The target is a YlxR domain-containing protein: MTDLPSDGRSPRSHAGRRTCVGCRRRGERSALLRVVAVADEARPGTSRVVPDLRKRLPGRGAWLHPDADCLDKAVARRAFGRALRTADQLDLDEVVATVEALQGENSKDAEATVVAADRRKRVQR

The starting antibody Fv, with heavy (HC) and light (LC) chains each numbered sequentially: VH: QVQLVQSGAEVKKPGASVKVSCKASGYTLTKSNMHWVRQAPGQGLEWMGRIFVRINDSKYAPRLQDRVTMTRDTSTSTVYMELSSLRSEDTAVYYCARFPYYVNDNEGTLDYWGQGTTVTVSS VL: DVVMTQSPLSLPVTLGQPASISCKSSQSLLNPWGLNDLNWFQQRPGQSPRRLIYKVSNRASGVPDRFSGSGSGTDFTLKISRVEAEDVGVYYCMQDLEKRWTFGQGTRLEIK

Modelled complex:
């Protein structure tokens, strides 16, 4: 199919590849989990690292292969703080849960986790 | 205060298996990886592997990969290391050690260690 | 696997004198963020290892300032400015750059 990405009216600014913060290898955007930092109002100086499955959240993003190996590397190297350009303490609970679910065998759990987090956010509004 | 308490000493015959437990307290077990390191008598430290507790994913040293299994029971805050097909060279003190990934980055790797479990493999 | 080589393996030191332990890696420990993934552990006689220094030069909580670490790439050094009796034990470097973490052979520090 020649579905050309020439819709320049509203191009996604980066239609190419991104670097995984875990392994530092480049990969297609479709194969990577985007995450963003969101300030935690209940805990000053702490940010939640929020999965961005639809790749639409504003702000600086970091990109991660959604598997245990790349998550392990990113944690061991403290890559999220550097990639997200924040000195905040980072709460990784949502990313870890999402990677657990997307790693293959339990994709329904990942979707449910993201939906639950979105639902809590909407209720607070 | 974080504490890792391991199960007691074991004496095994060649060919048997051993399962060592490591019970964590003072923090949430799923907010860490647990590493296992062993030390043969008079020898240095050998990394055996780790379990990523939350996602139940394990990675093992290649020399041990076909004989070691790491598991966890989050309801009892306990991780386990099982080594099968024991040989005399598996005689060692076995340690669990925590890698916290939800704490302040300034503290770094393997911050708390268990007291060690002596495993003796003899005929 | 990354091989970690320590020297000396045995280090007798007079109380109050400095001590220096070398650790060399078979490949660079520089990670993609410009930090070296090299750590030091201390094991006193009859005890579990304890973390001493992480990321080359950062002292763990509770570690006296007479301990310092330095180096980059493949060459690293642990120094004790003035050895005390409580410093007796075995010192290990460890790399955590690669997924299969490896320790040096250990350096036994003893008081002469």
């Amino acid at each position: 199919m020649t579905d050309l990405p020439s819709d320049g009216r509203s191009p996604r600014s980066h239609a190419g590849r991104r670097t995984c913060v875990g392994c530092r290898r480049r990969g297609e955007r479709s194969a990577l989990l985007r995450v963003v930092a969101v300030a935690d109002e209940a805990r000053p100086g702490t940010s939640r690292v929020v999965p961005d499955l639809r790749k639409r959240l504003p702000g600086r993003g970091a990109w991660l292969h959604p598997d245990a190996d790349c998550l392990d590397k990113a944690v061991a190297r403290r890559a999220f703080g550097r990639a997200l350009r924040t000195a905040d303490q980072l709460d990784l609970d949502e990313v870890v849960a999402t990677v657990e679910a997307l790693q293959g065998e339990n994709s329904k759990d990942a979707e449910a986790t993201v939906v639950a987090a979105d639902r809590r956010k909407r209720v607070q509004r | 205060q974080v504490q890792l308490v391991q199960s007691g000493a074991e004496v095994k015959k060649p060919g048997a298996s051993v399962k060592v437990s490591c019970k964590a307290s003072g923090y949430t077990l799923t907010k860490s990886n647990m590493h296992w390191v062993r030390q043969a008598p008079g020898q240095g430290l050998e990394w055996m592997g780790r379990i990523f507790v939350r996602i139940n994913d394990s990675k093992y040293a290649p020399r041990l990969q076909d004989r070691v299994t790491m598991t966890r029971d989050t309801s009892t805050s306990t991780v386990y290391m099982e080594l099968s097909s024991l040989r005399s060279e598996d005689t060692a003190v076995y340690y669990c050690a925590r890698f916290p990934y939800y704490v302040n980055d300034n503290e770094g790797t393997l911050d708390y260690w268990g007291q060690g479990t002596t495993v003796t493999v003899s005929s | 696997d990354v091989v970690m080589t320590q020297s000396p393996l045995s280090l007798p030191v007079t109380l109050g004198q400095p001590a220096s332990i070398s650790c060399k890696s078979s490949q660079s420990l520089l990670n993609p963020w410009g930090l070296n993934d090299l750590n030091w552990f201390q094991q006193r006689p009859g005890q579990s290892p304890r973390r001493l220094i992480y990321k080359v030069s950062n002292r763990a909580s509770g570690v006296p300032d007479r301990f310092s670490g330095s180096g980059s790439g493949t060459d690293f050094t642990l120094k004790i400015s003035r050895v005390e009796a409580e410093d007796v034990g075995v010192y290990y470097c460890m790399q955590d750059l690669e997924k299969r973490w490896t320790f040096g052979q250990g350096t036994r520090l003893e008081i002469k």

All structures and changes in binding described here are predictions, not measurements.

## Trial 1: HC R50G + LC K99S

With HC R50G + LC K99S, computed binding drops sharply from the starting baseline. HC R50 in CDR-H2 forms a salt bridge with target D72, and LC K99 in CDR-L3 forms one with target D69. The variant cannot be placed reliably. Withdrawing positive charge from this acidic helix is the likely cause, though the two mutations' shares are unknown.

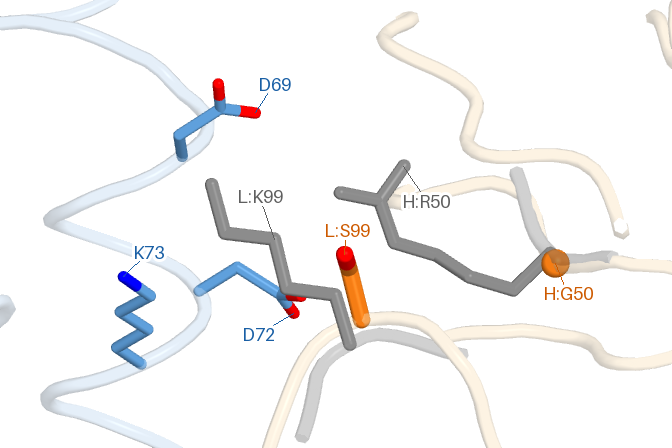
HC R50G + LC K99S laid onto the baseline pose, with old side chains gray, new ones orange, and target D69, D72 and K73 blue. Each close-up shows one of several predicted models, with close polar atoms joined by dashes; the description keeps to bonds found in a majority of the models.

## Trial 2: HC R50Y

The modelled interface deteriorates severely with HC R50Y alone, and the binder's position becomes uncertain. Tyrosine offers bulk and a hydroxyl but cannot form the salt bridge to target D72, which suggests that this site needs charge.

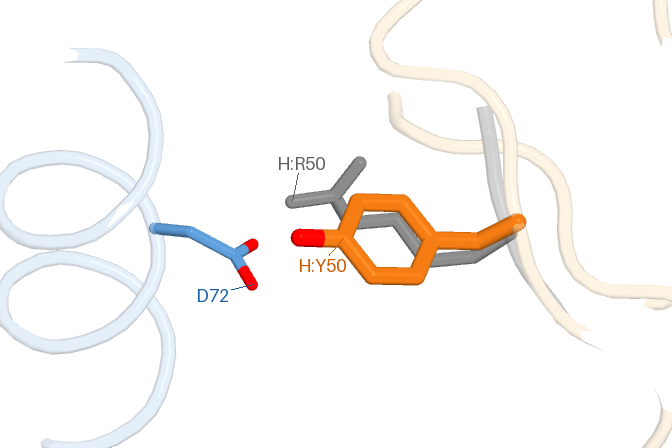
HC R50Y laid onto the baseline pose beside target D72.

## Trial 3: LC L35H

LC L35H, in CDR-L1, sends computed binding down. Leucine rests against target R82, whereas histidine only grazes it. The small polar ring may be a poorer partner for arginine's hydrocarbon stem.

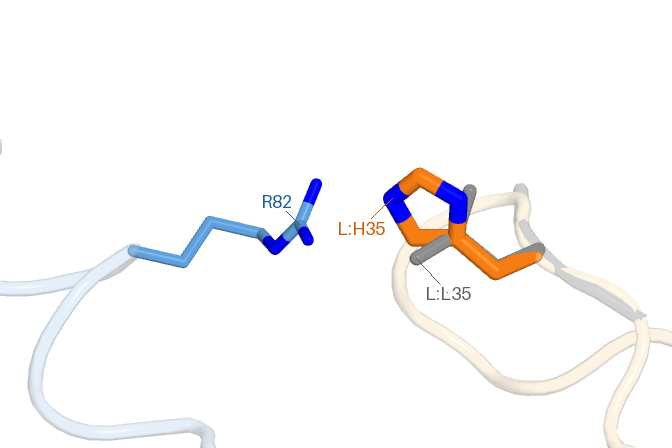
LC L35H near target R82, with the old binder laid onto the new pose.

## Trial 4: HC F52W + HC F99I

HC F52W + HC F99I brings a large fall in computed binding. In the baseline, HC F52 of CDR-H2 lies against target L71, D72 and V96, and HC F99 of CDR-H3 covers target A76. No dependable structure emerges for the variant. Tryptophan may crowd its site, or isoleucine may fit poorly where a flat ring sat.

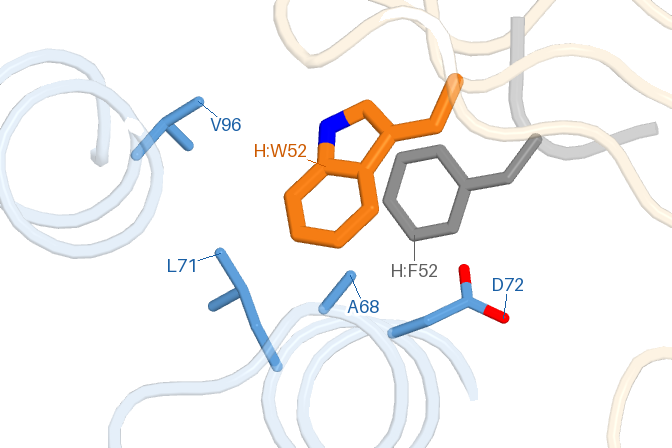
HC F52W among target A68, L71, D72 and V96.

## Trial 5: HC K31F + LC W33Y

Computed binding goes down with HC K31F + LC W33Y. HC K31 in CDR-H1 lies just within reach of target D93, while LC W33 in CDR-L1 spreads across target V21, R24, R77, A79 and R82. The new arrangement is too uncertain to read, so this trial cannot assign the loss to either mutation.

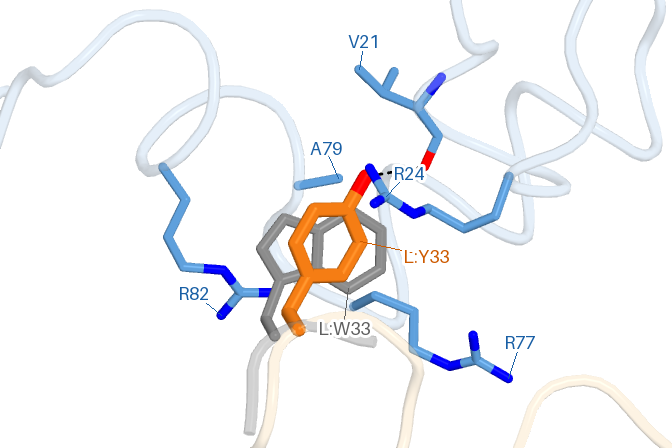
LC W33Y with target V21, R24, R77, A79 and R82.

## Trial 6: LC L35M

LC L35M leaves computed binding about level. Methionine leans on target R82 as leucine does, and the two nonpolar chains appear interchangeable. The baseline keeps leucine.

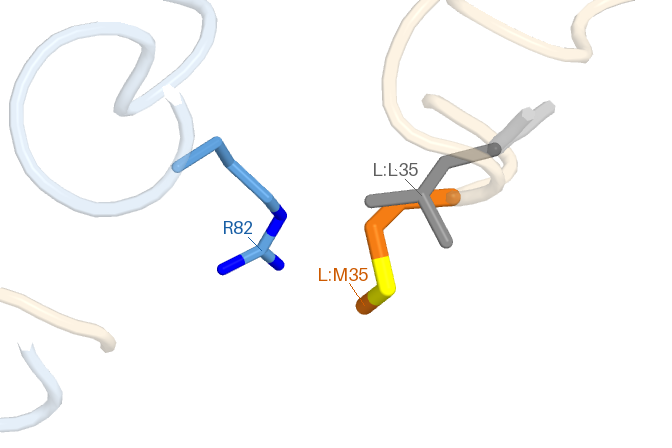
LC L35M beside target R82.

## Trial 7: HC F52D + HC F99Y

Under HC F52D + HC F99Y, the modelled interface deteriorates greatly. The new contacts cannot be trusted, but aspartate would replace a ring lying on target L71 and V96 with a negative charge next to target D72. Tyrosine would add a hydroxyl near target A76. Either could contribute.

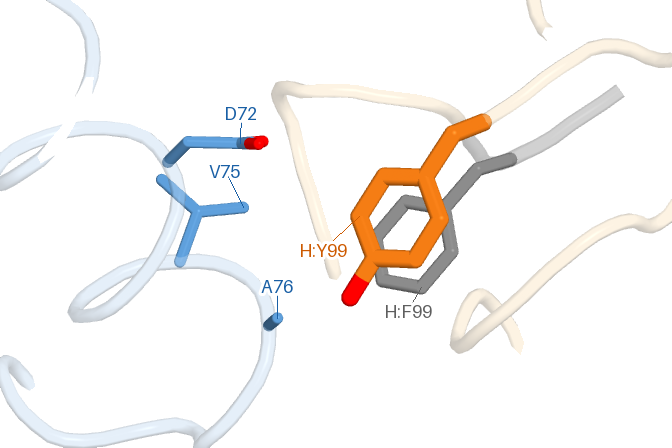
HC F99Y near target D72, V75 and A76.

## Trial 8: HC I55E

HC I55E, in CDR-H2, drives computed binding far down. Isoleucine contacts target A68 and E100, whereas the glutamate variant has no well-defined placement. An acid here probably both sacrifices nonpolar contact and repels target E100.

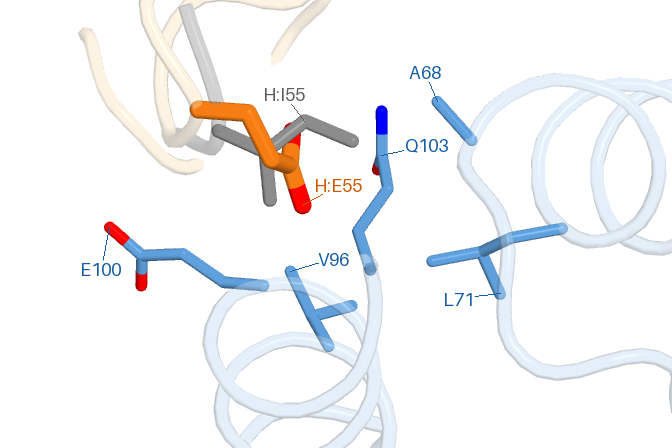
HC I55E laid onto the baseline pose near target A68, V96 and E100.

## Trial 9: HC N33S

Computed binding hardly moves with HC N33S, in CDR-H1, and the mutation is not kept. Asparagine hydrogen-bonds to target D72, which the shorter serine scarcely reaches, and LC L35 also loses contact with target R82. The hydrogen bond seems to contribute little.

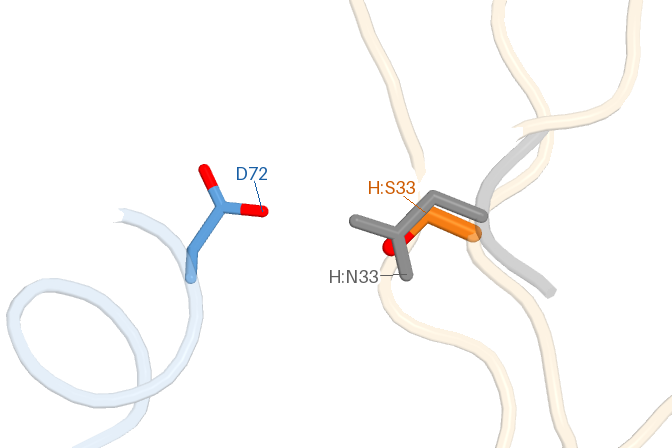
HC N33S beside target D72.

## Trial 10: LC W33Y

With LC W33Y alone, computed binding goes up strongly, and the variant becomes the baseline. Tyrosine retains tryptophan's contacts with target V21, R24, R77, A79 and R82. It adds hydrogen bonds to target R24 and the backbone of V21, and its own backbone bonds to R82. Nearby, LC N31 gains a hydrogen bond to the backbone of target R77, and LC L35 reaches target R78.

This site appears to favor a ring with a polar tip. The loss in trial 5 now points to HC K31F, alone or in combination, perhaps because it removes a positive charge near target D93.

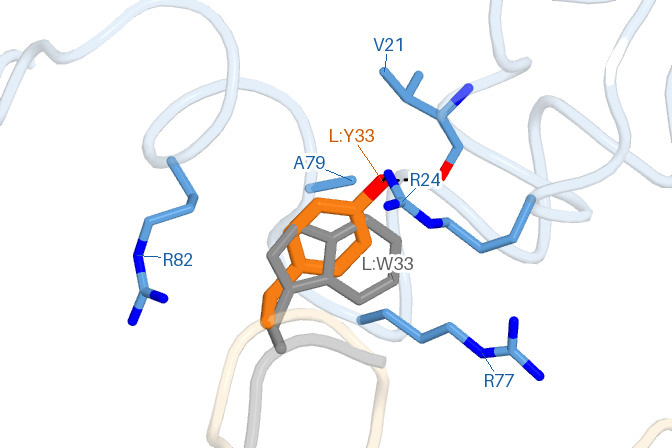
LC W33Y among target V21, R24, R77, A79 and R82.

## Trial 11: HC I55L + LC R100P

The modelled interface improves with HC I55L + LC R100P, and both are carried forward. Leucine keeps the contacts isoleucine now makes with target A68, V99 and E100, and adds V96. LC position 100, in CDR-L3, has no persistent target contact before or after, but its neighbor LC E98 gains a salt bridge to target R77. Leucine's branching may fit better, or proline may reshape the loop; the trial does not separate them.

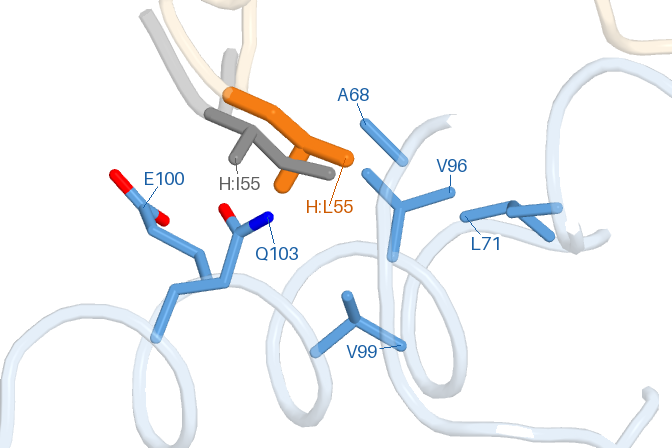
HC I55L near target A68, V96, V99 and E100.

## Trial 12: HC N33I

HC N33I raises computed binding and joins the baseline. The hydrogen bond to target D72 gives way to close packing against the same residue. Together with the neutral serine result, this suggests that filling the space matters more than the bond, perhaps because HC R50 already pairs with the acid.

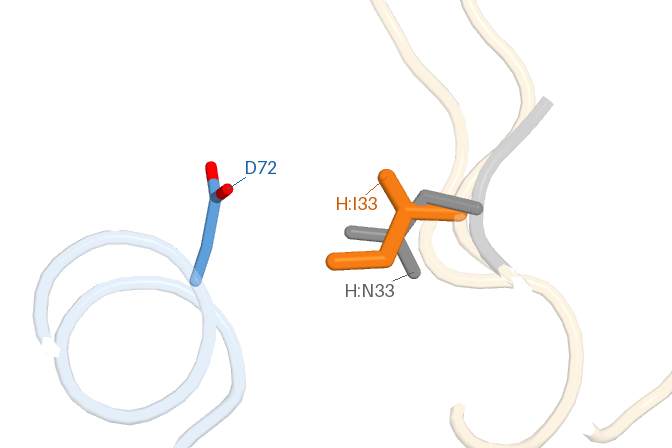
HC N33I beside target D72.

## Trial 13: LC L35Y

After LC L35Y, computed binding is essentially unchanged, so leucine stays. Tyrosine preserves the contacts with target R78 and R82 and adds a hydrogen bond to R82. That bond may merely replace one to water.

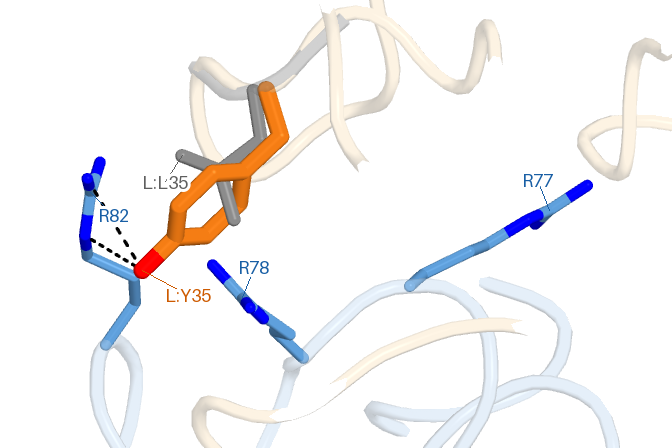
LC L35Y with target R77, R78 and R82.

## Trial 14: HC V103N

HC V103N, in CDR-H3, makes little difference to computed binding and is not adopted. Valine lies along the target strand at Q89, L90 and D91. Asparagine loses that packing but keeps the backbone-to-backbone hydrogen bond with target L90, which may be the more important interaction.

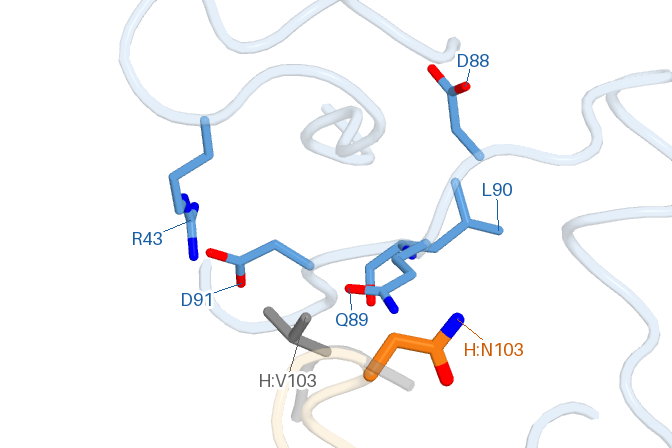
HC V103N near target Q89, L90 and D91.

## Trial 15: LC L35W

Computed binding holds steady with LC L35W, and the baseline stands. Like leucine, tryptophan lies against target R78 and R82, and it adds a hydrogen bond to the R78 backbone. Across the variants at this position, maintaining contact seems sufficient, with no evident reward for extra bulk or bonds.

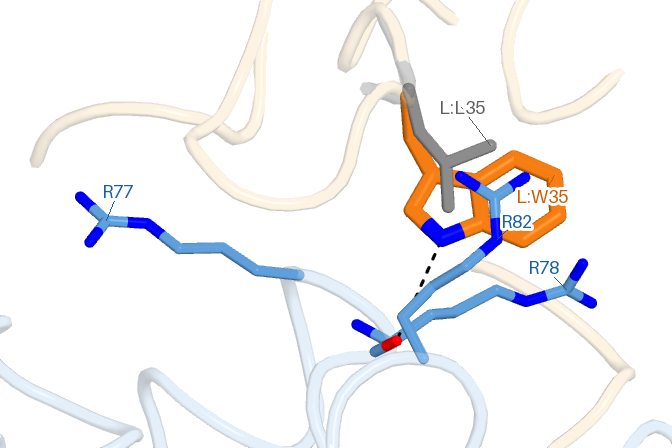
LC L35W with target R77, R78 and R82.

## Trial 16: LC E98A

With LC E98A, the modelled interface fares about the same, and glutamate is retained. Alanine gives up the salt bridge to target R77 and makes no lasting contact. Meanwhile, HC V103 picks up target T46, and LC Y33 settles against target R77. Either the bridge is worth little or these contacts offset its loss.

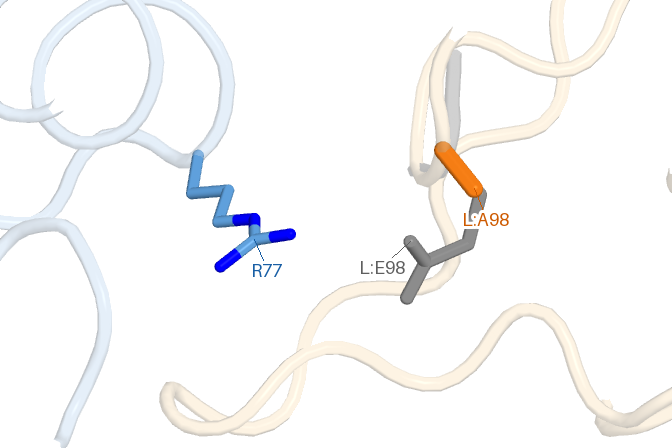
LC E98A beside target R77.

## What the target favors

The best design carries HC N33I + HC I55L + LC W33Y + LC R100P. Its interface is modelled with confidence, and its computed binding is far above that of the start.

Its sequence is: VH: QVQLVQSGAEVKKPGASVKVSCKASGYTLTKSIMHWVRQAPGQGLEWMGRIFVRLNDSKYAPRLQDRVTMTRDTSTSTVYMELSSLRSEDTAVYYCARFPYYVNDNEGTLDYWGQGTTVTVSS VL: DVVMTQSPLSLPVTLGQPASISCKSSQSLLNPYGLNDLNWFQQRPGQSPRRLIYKVSNRASGVPDRFSGSGSGTDFTLKISRVEAEDVGVYYCMQDLEKPWTFGQGTRLEIK

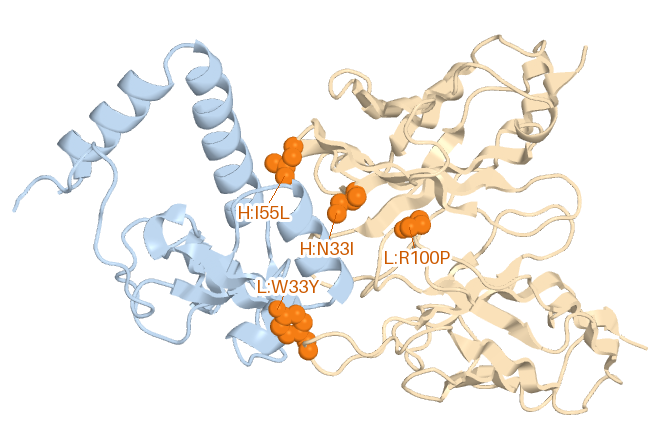
The final complex, with the target pale blue, the binder pale orange and side chains that differ from the start as orange spheres.

The predictions favor positive charge facing the target's acids. HC R50, HC K59 and LC K99 meet target D69 and D72, while HC R54 pairs with target E100 and HC K31 with target D93. The evidence is most direct for HC R50.

Between these charges, the target's helices appear to want well-fitted nonpolar side chains: rings at HC F52, F99 and Y101, leucine at HC 55 and isoleucine at HC 33. Around target V21, R24 and R82, the predictions strongly prefer tyrosine to tryptophan at LC 33. LC 35 accepts leucine, methionine, tyrosine or tryptophan, and HC 103 and LC 98 tolerate the replacements tried.

The changes to avoid, on these predictions, are removing the charge at HC 50 and placing an acid at HC 55, histidine at LC 35 or, probably, phenylalanine at HC 31. Replacing HC F52 and F99 together is also strongly disfavored in both combinations tried.